A glutamate projects from a helix beside a patch of leucine and valine, offering a binder charge and hydrophobic surface side by side. It belongs to our target, telomeric repeat-binding factor 2-interacting protein 1 from sucking lice (Anoplura), possibly just one domain of it.

The target sequence: MNSNQNIKSKREEEKEISKGYTLEEDVAIVNYITDKKRYLHASGIQVWKNAEKIKICPGRSYLSMKERYRKTILKNIKSYKIDKNLICKILEFQRATQAGKRIIRLKELQS

Our starting nanobody: DVQLQASGGGSVQAGGSLRLSCVASQNDISNYVMGWYRQVPGSQRERVALILNGVINYAGSVEGRFTISRDNAKNSIYLQMNNLKPEDSAVYYCRAARGRVYWGQGTQVTVSS

Here is the predicted structure of the unmutated complex.
């Protein structure tokens, strides 16, 4: 009983550690995408492969960082104390990217 | 390795101000996520503020009262603490992180009511 419970608890703890992003990791992602206007390329994969190569978040895959940005960081981007004009540009680009995807889908349905 | 020396702690009455300093040596800190953490006895260290370049994040309990800043020429970060409250009393630690984590020695802040 005890040894099986200990093994299970240890595995569960390891999963939680490996999945959860820290605030330091989120800050590193925000810094990365705001530098050199990388937010203009954040819907693609190459900017994130570079993020992985230079290890802005050691141990995180490029796909994991892209998903963290898209699902969590962007929704909370106003909570970071960065230039308000830069926040506006990030959000405007995100809206334009989503609008472009809608237009492409409509064209595909009409063809 | 990064070596961190924190200073500026002390005793102050509630509503007062203190300024903490942290000087790094041996490595340039410009690529590190720098920050201040604090700890009361019997508790885990808690984040107070983080900074990397122009990106800053505060704990909600200190936002509007504390200001983190960075001076790369002096290889230092600072924490300006205004409108201090008794619950801000803690040992404050400077932290540098880039894959590995480095801690400074703590500096005691005591706020009396």
């Amino acid at each position: 009983m005890n040894s099986n419970q200990n093994i299970k608890s240890k595995r569960e703890e390891e999963k939680e550690i490996s999945k959860g992003y820290t605030l330091e990791e989120d800050v590193a992602i925000v810094n990365y995408i705001t530098d050199k206007k990388r937010y203009l390329h954040a819907s693609g994969i190459q900017v994130w492969k570079n993020a992985e190569k230079i290890k802005i978040c050691p141990g995180r895959s490029y796909l994991s960082m892209k998903e963290r940005y898209r699902k969590t960081i962007l929704k909370n981007i106003k909570s970071y104390k960065i230039d308000k004009n830069l926040i506006c540009k990030i959000l405007e680009f995100q809206r334009a990217t989503q609008a472009g995807k809608r237009i492409i889908r409509l064209k595909e349905l009409q063809s | 390795d990064v070596q961190l020396q924190a200073s500026g702690g002390g005793s102050v009455q509630a509503g007062g101000s203190l300024r903490l300093s942290c000087v790094a040596s041996q490595n340039d800190i410009s690529n590190y996520v720098m920050g201040w953490y604090r700890q009361v006895p019997g508790s885990q260290r808690e984040r107070v503020a983080l900074i990397l370049n122009g990106v800053i994040n505060y704990a909600g309990s200190v936002e509007g009262r504390f200001t983190i800043s960075r001076d790369n020429a002096k290889n230092s970060i600072y924490l300006q603490m205004n409108n201090l409250k008794p619950e801000d009393s803690a040992v404050y630690y400077c932290r540098a992180a880039r894959g590995r984590v480095y801690w400074g020695q703590g500096t005691q802040v005591t706020v009396s009511s």

We number sequentially along each chain, without an antibody scheme. However plausible, all the structures and binding effects here are computed, not measured.

At the outset, the binder's Tyr37 and Arg95 meet that glutamate, Glu24. Its CDR2 region lies along the target's helix from Leu23 to Asn31 and reaches a loop at Tyr80, Lys81 and Ile82.

## Position 55

We begin by changing valine 55 to tryptophan in CDR2. The valine nestles among the target's Val27, Val30, Asn31, Tyr80 and Ile82. With this substitution, the predicted complex is far less stable. No reliable pose emerges, probably because the indole is too large for this niche.

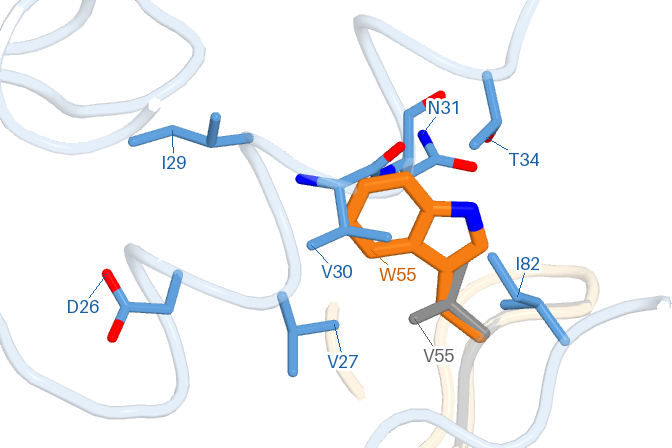
Valine 55 to tryptophan overlaid on the earlier pose near target Val27, Val30 and Ile82, with the old side chain gray, the new orange and target residues blue. Dashes in these pictures mark polar contacts in a single prediction; the discussion ignores those that don't recur across predictions.

## Position 97

Next is alanine 97 to valine, at a CDR3 position without steady target contact. The target is predicted to be bound better, making this the current lead. The valine rests against the target's Glu24, likely covering the nonpolar stem of that side chain.

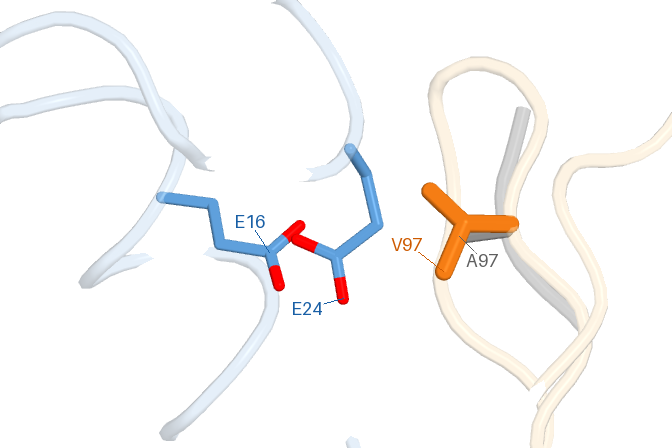
Alanine 97 to valine near target Glu16 and Glu24, with the old binder overlaid on the new pose.

## Position 56

Now we change isoleucine 56 to lysine. This CDR2 residue leans on the target's Lys81, and their backbones share a hydrogen bond. In simulations, the variant is predicted to bind far less favorably than the current lead. It finds no dependable pose, perhaps because the two lysines repel.

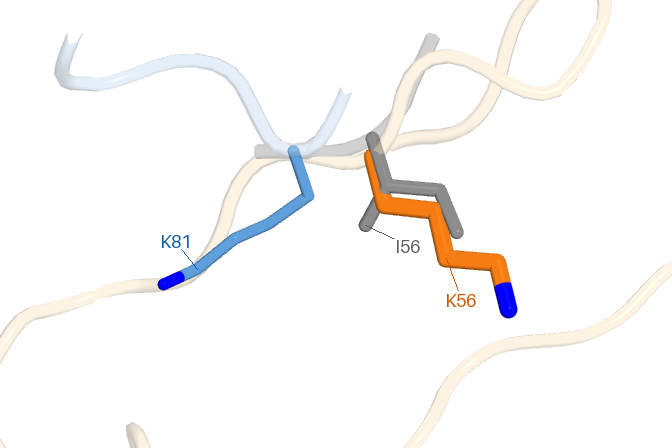
Isoleucine 56 to lysine overlaid on the earlier pose beside target Lys81.

## Positions 52 and 55

This design combines leucine 52 to histidine with valine 55 to methionine. The CDR2 leucine starts out against the target's Val27, Ala28 and Asn31, and the valine fills its niche. What follows is a large predicted impairment, with no trustworthy pose. Either the polar ring or the longer methionine could be responsible.

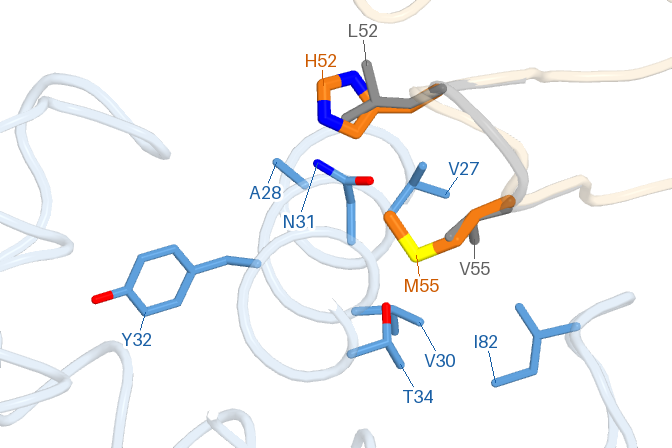
Leucine 52 to histidine and valine 55 to methionine overlaid on the earlier pose near target Val27, Ala28, Asn31 and Ile82.

## Position 53

We change asparagine 53 to glutamine, where CDR2 hydrogen bonds to the target's Asn31. The modelled complex becomes much less stable. Glutamine still touches Asn31 but loses the bond, and the binder's Val33 leaves the target's Val27. One extra methylene apparently misplaces the amide.

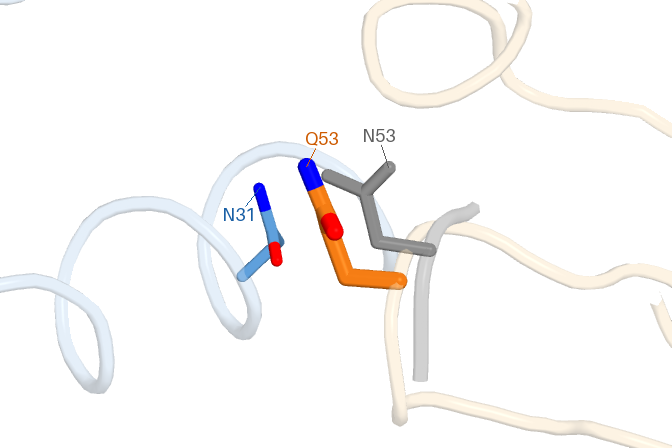
Asparagine 53 to glutamine beside target Asn31.

## Position 54

Next comes glycine 54 to tryptophan, at a CDR2 position that only grazes the target's Lys81 and Ile82. We expect the target to be bound far better, and this becomes the current lead. The tryptophan hydrogen bonds to the target's Thr34 and lies against Asp35, seemingly claiming unused surface at the helix end.

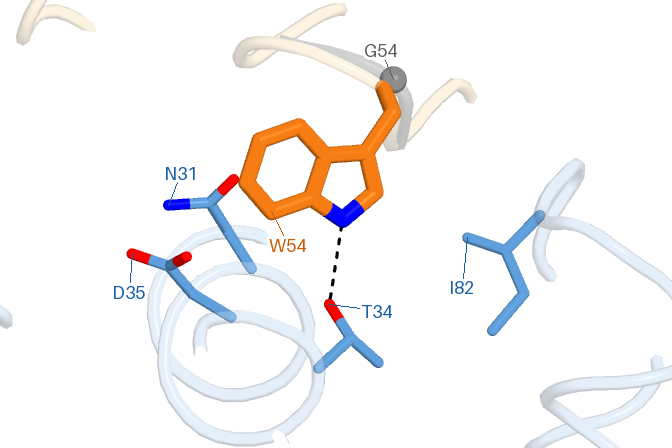
Glycine 54 to tryptophan near target Asn31, Thr34, Asp35 and Ile82.

## Position 95

In CDR3 we change arginine 95 to lysine, where a salt bridge reaches the target's Glu24. The variant is predicted to bind more favorably than the current lead and is carried forward. Lysine keeps the bridge and also packs against Glu24, although the binder's Val55 loses the target's Tyr80. The slimmer cation may fit more closely.

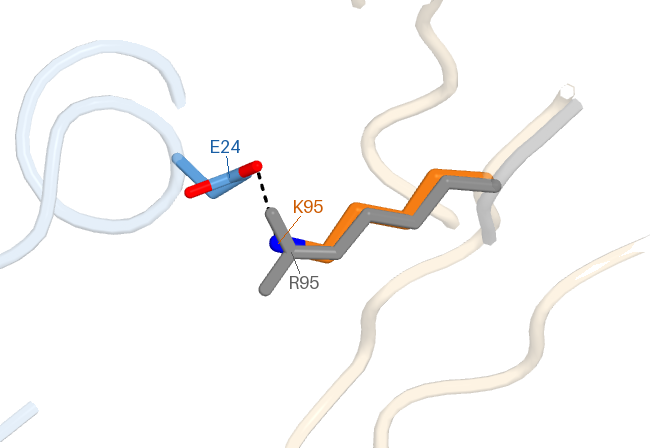
Arginine 95 to lysine beside target Glu24.

## Position 55 again

We try valine 55 to tryptophan in the current lead, where the valine touches the target's Val27, Val30, Asn31 and Ile82. The computed consequence is severe impairment. Again no convincing pose forms, suggesting that the niche remains too tight.

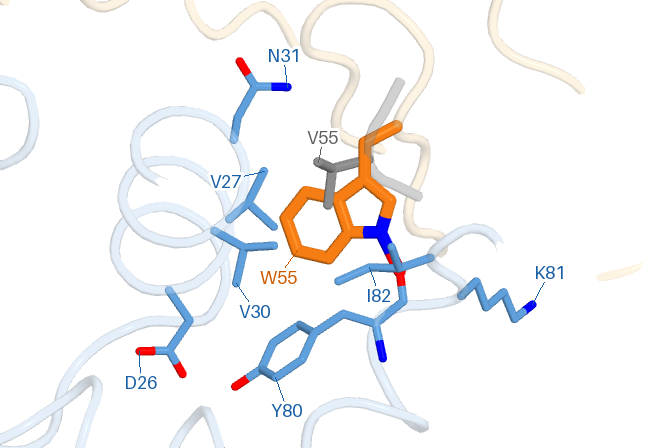
Valine 55 to tryptophan among target Val27, Val30, Asn31, Tyr80 and Ile82.

## Position 52

Now it is leucine 52 to isoleucine, with the leucine resting on the target's Ala28 and Asn31. With this substitution, the complex is predicted to be less stable. Isoleucine trades Ala28 for Val27. The binder's Val33 picks up Ala28, and its Val55 replaces Asn57 against the target's Tyr80. Branching nearer the backbone may fit this helix less well.

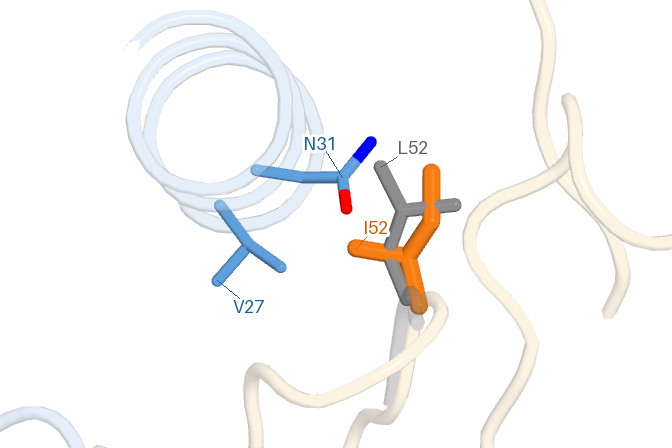
Leucine 52 to isoleucine near target Val27 and Asn31, with the old binder overlaid on the new pose.

## Positions 52 and 97

We pair leucine 52 to serine with valine 97 to serine, replacing residues that touch the target's Ala28 and Asn31, and its Glu24, respectively. The target is predicted to be bound far worse. The pose shifts: the binder's Ser52 bonds to Asn31 while its Asn53 lets go, and Ser97 scarcely reaches Glu24. Lost nonpolar packing is a plausible cause, though we cannot apportion it.

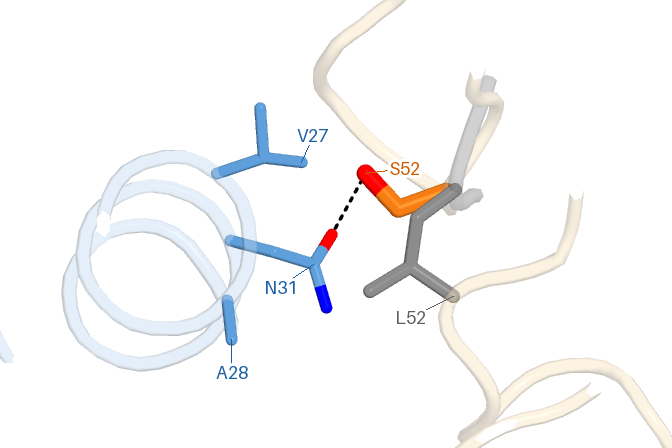
Leucine 52 to serine near target Val27, Ala28 and Asn31.

## Position 56 again

We change isoleucine 56 to valine, at the side-chain and backbone contact with the target's Lys81. The variant is computed to bind about as favorably as the current lead, which we keep. The valine leaves Lys81, and its backbone bonds to the target's Tyr80 instead, which may compensate.

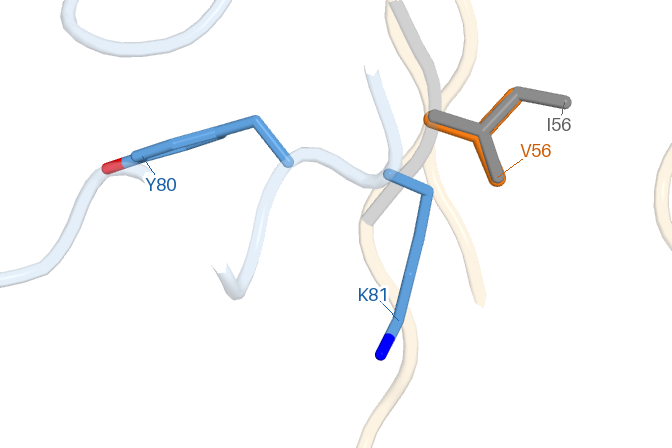
Isoleucine 56 to valine near target Tyr80 and Lys81.

## Positions 29 and 57

Here isoleucine 29 to valine accompanies asparagine 57 to leucine. The CDR1 isoleucine has no steady target contact, while the CDR2 asparagine touches the target's Tyr80. The predicted result is enhancement, and both substitutions enter the current lead. The binder's Val29 stays clear of the target, while its Leu57 meets the target's Leu23, Val27, Ser79 and Tyr80. Elsewhere, binder Val33 gains target Ala28, and binder Glu63 loses its salt bridge to target Lys81. Hydrophobic packing between helix and loop is a likely explanation, but neither substitution is tested alone.

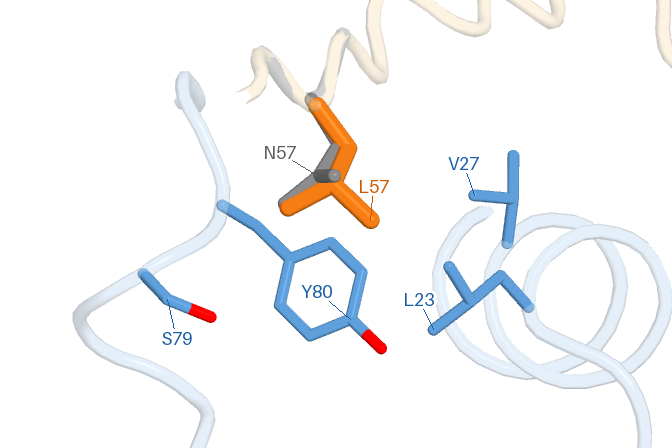
Asparagine 57 to leucine among target Leu23, Val27, Ser79 and Tyr80, with the old binder overlaid on the new pose.

## Position 99

Next is glycine 99 to leucine, where CDR3 just brushes the target's Pro58. The modelled complex is about as stable as before, so the glycine stays. Leucine settles against Pro58 and the binder's Glu63 regains its bridge, but its Val33 loses the target's Ala28. These changes may offset one another.

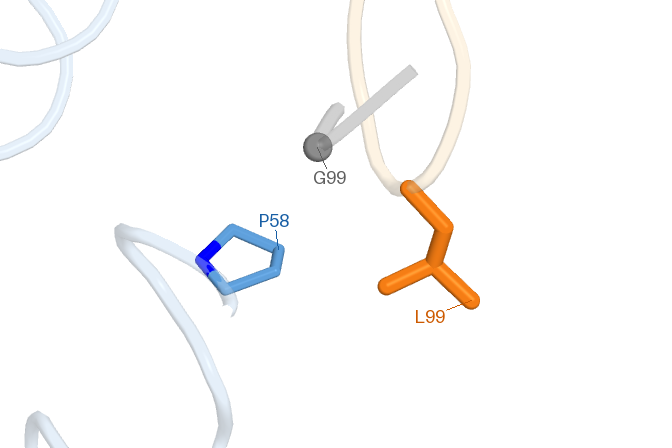
Glycine 99 to leucine beside target Pro58.

## Position 50

We change leucine 50 to tyrosine, where CDR2 covers the target's Leu23, Glu24 and Val27. We expect the target to be bound much worse than by the current lead. Tyrosine hydrogen bonds to Glu24 but gives up Val27. The binder's Tyr37 loses its own bond to Glu24, and its Leu57 leaves Leu23. The larger ring probably disrupts its neighbors.

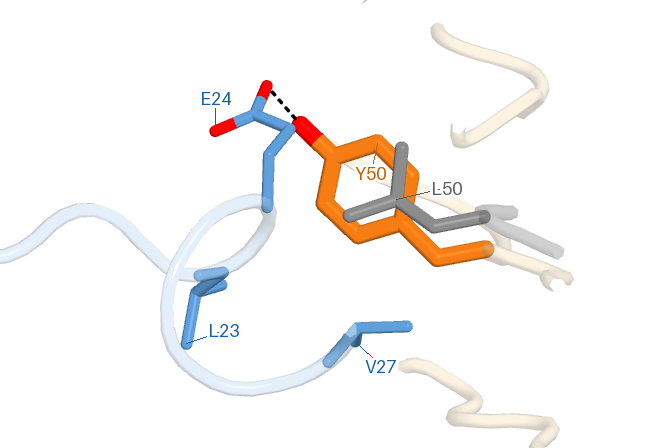
Leucine 50 to tyrosine near target Leu23, Glu24 and Val27.

## Position 58

Now we change tyrosine 58 to aspartate, at a CDR2 position resting on the target's Lys81. In simulations, the variant is predicted to bind about as well as the current lead, and it is not retained. Aspartate keeps the contact and adds a salt bridge, whose benefit may be cancelled by the cost of shedding water.

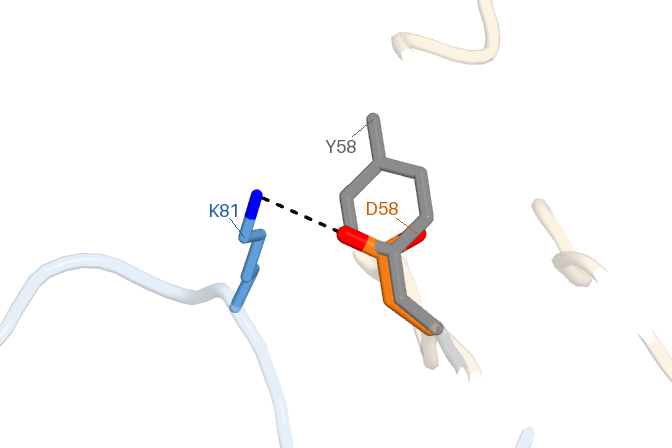
Tyrosine 58 to aspartate beside target Lys81.

## Position 100

We change arginine 100 to histidine, at a CDR3 position lacking steady target contact. No net effect on binding is predicted, and the arginine stays. Histidine makes no lasting contact either, which likely explains the indifference.

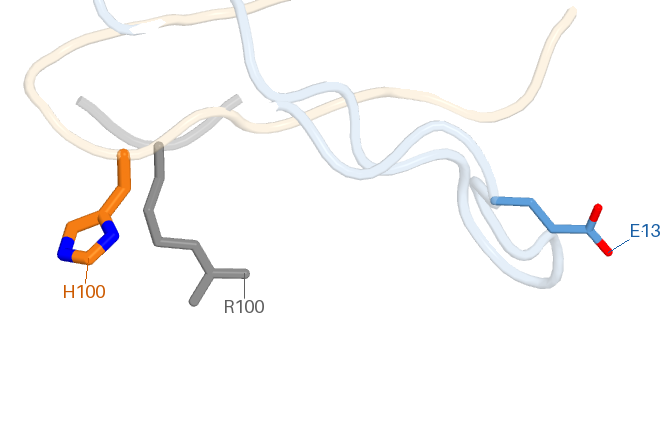
Arginine 100 to histidine, shown with target Glu13.

## What the target wants

The best design carries isoleucine 29 to valine, glycine 54 to tryptophan, asparagine 57 to leucine, arginine 95 to lysine and alanine 97 to valine. Its interface is modelled with confidence, and its predicted binding far exceeds the starting nanobody's.

Its sequence: DVQLQASGGGSVQAGGSLRLSCVASQNDVSNYVMGWYRQVPGSQRERVALILNWVILYAGSVEGRFTISRDNAKNSIYLQMNNLKPEDSAVYYCKAVRGRVYWGQGTQVTVSS

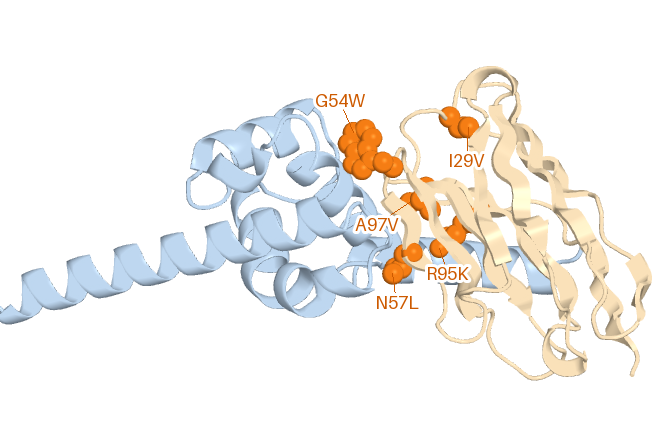
The final complex, with the target pale blue, the binder pale orange and side chains that differ from the start as orange spheres.

Around the target's Glu24, the predictions favor a binder offering a positive Lys95, a small nonpolar Val97 and a hydrogen bond from Tyr37. Over the target's Leu23, Val27 and Ala28, they favor aliphatic side chains: the binder's Val33, Leu50, Leu52, Val55 and probably Leu57. Farther along, they favor the binder's short Asn53 amide against target Asn31, and its large Trp54 against target Thr34 and Asp35.

The binder's positions 58, 99 and 100 appear tolerant, and position 56 accepts isoleucine or valine. The predictions advise against aromatic bulk at binder positions 50 and 55, isoleucine at 52, a longer amide at 53, and lysine at 56, facing the target's Lys81.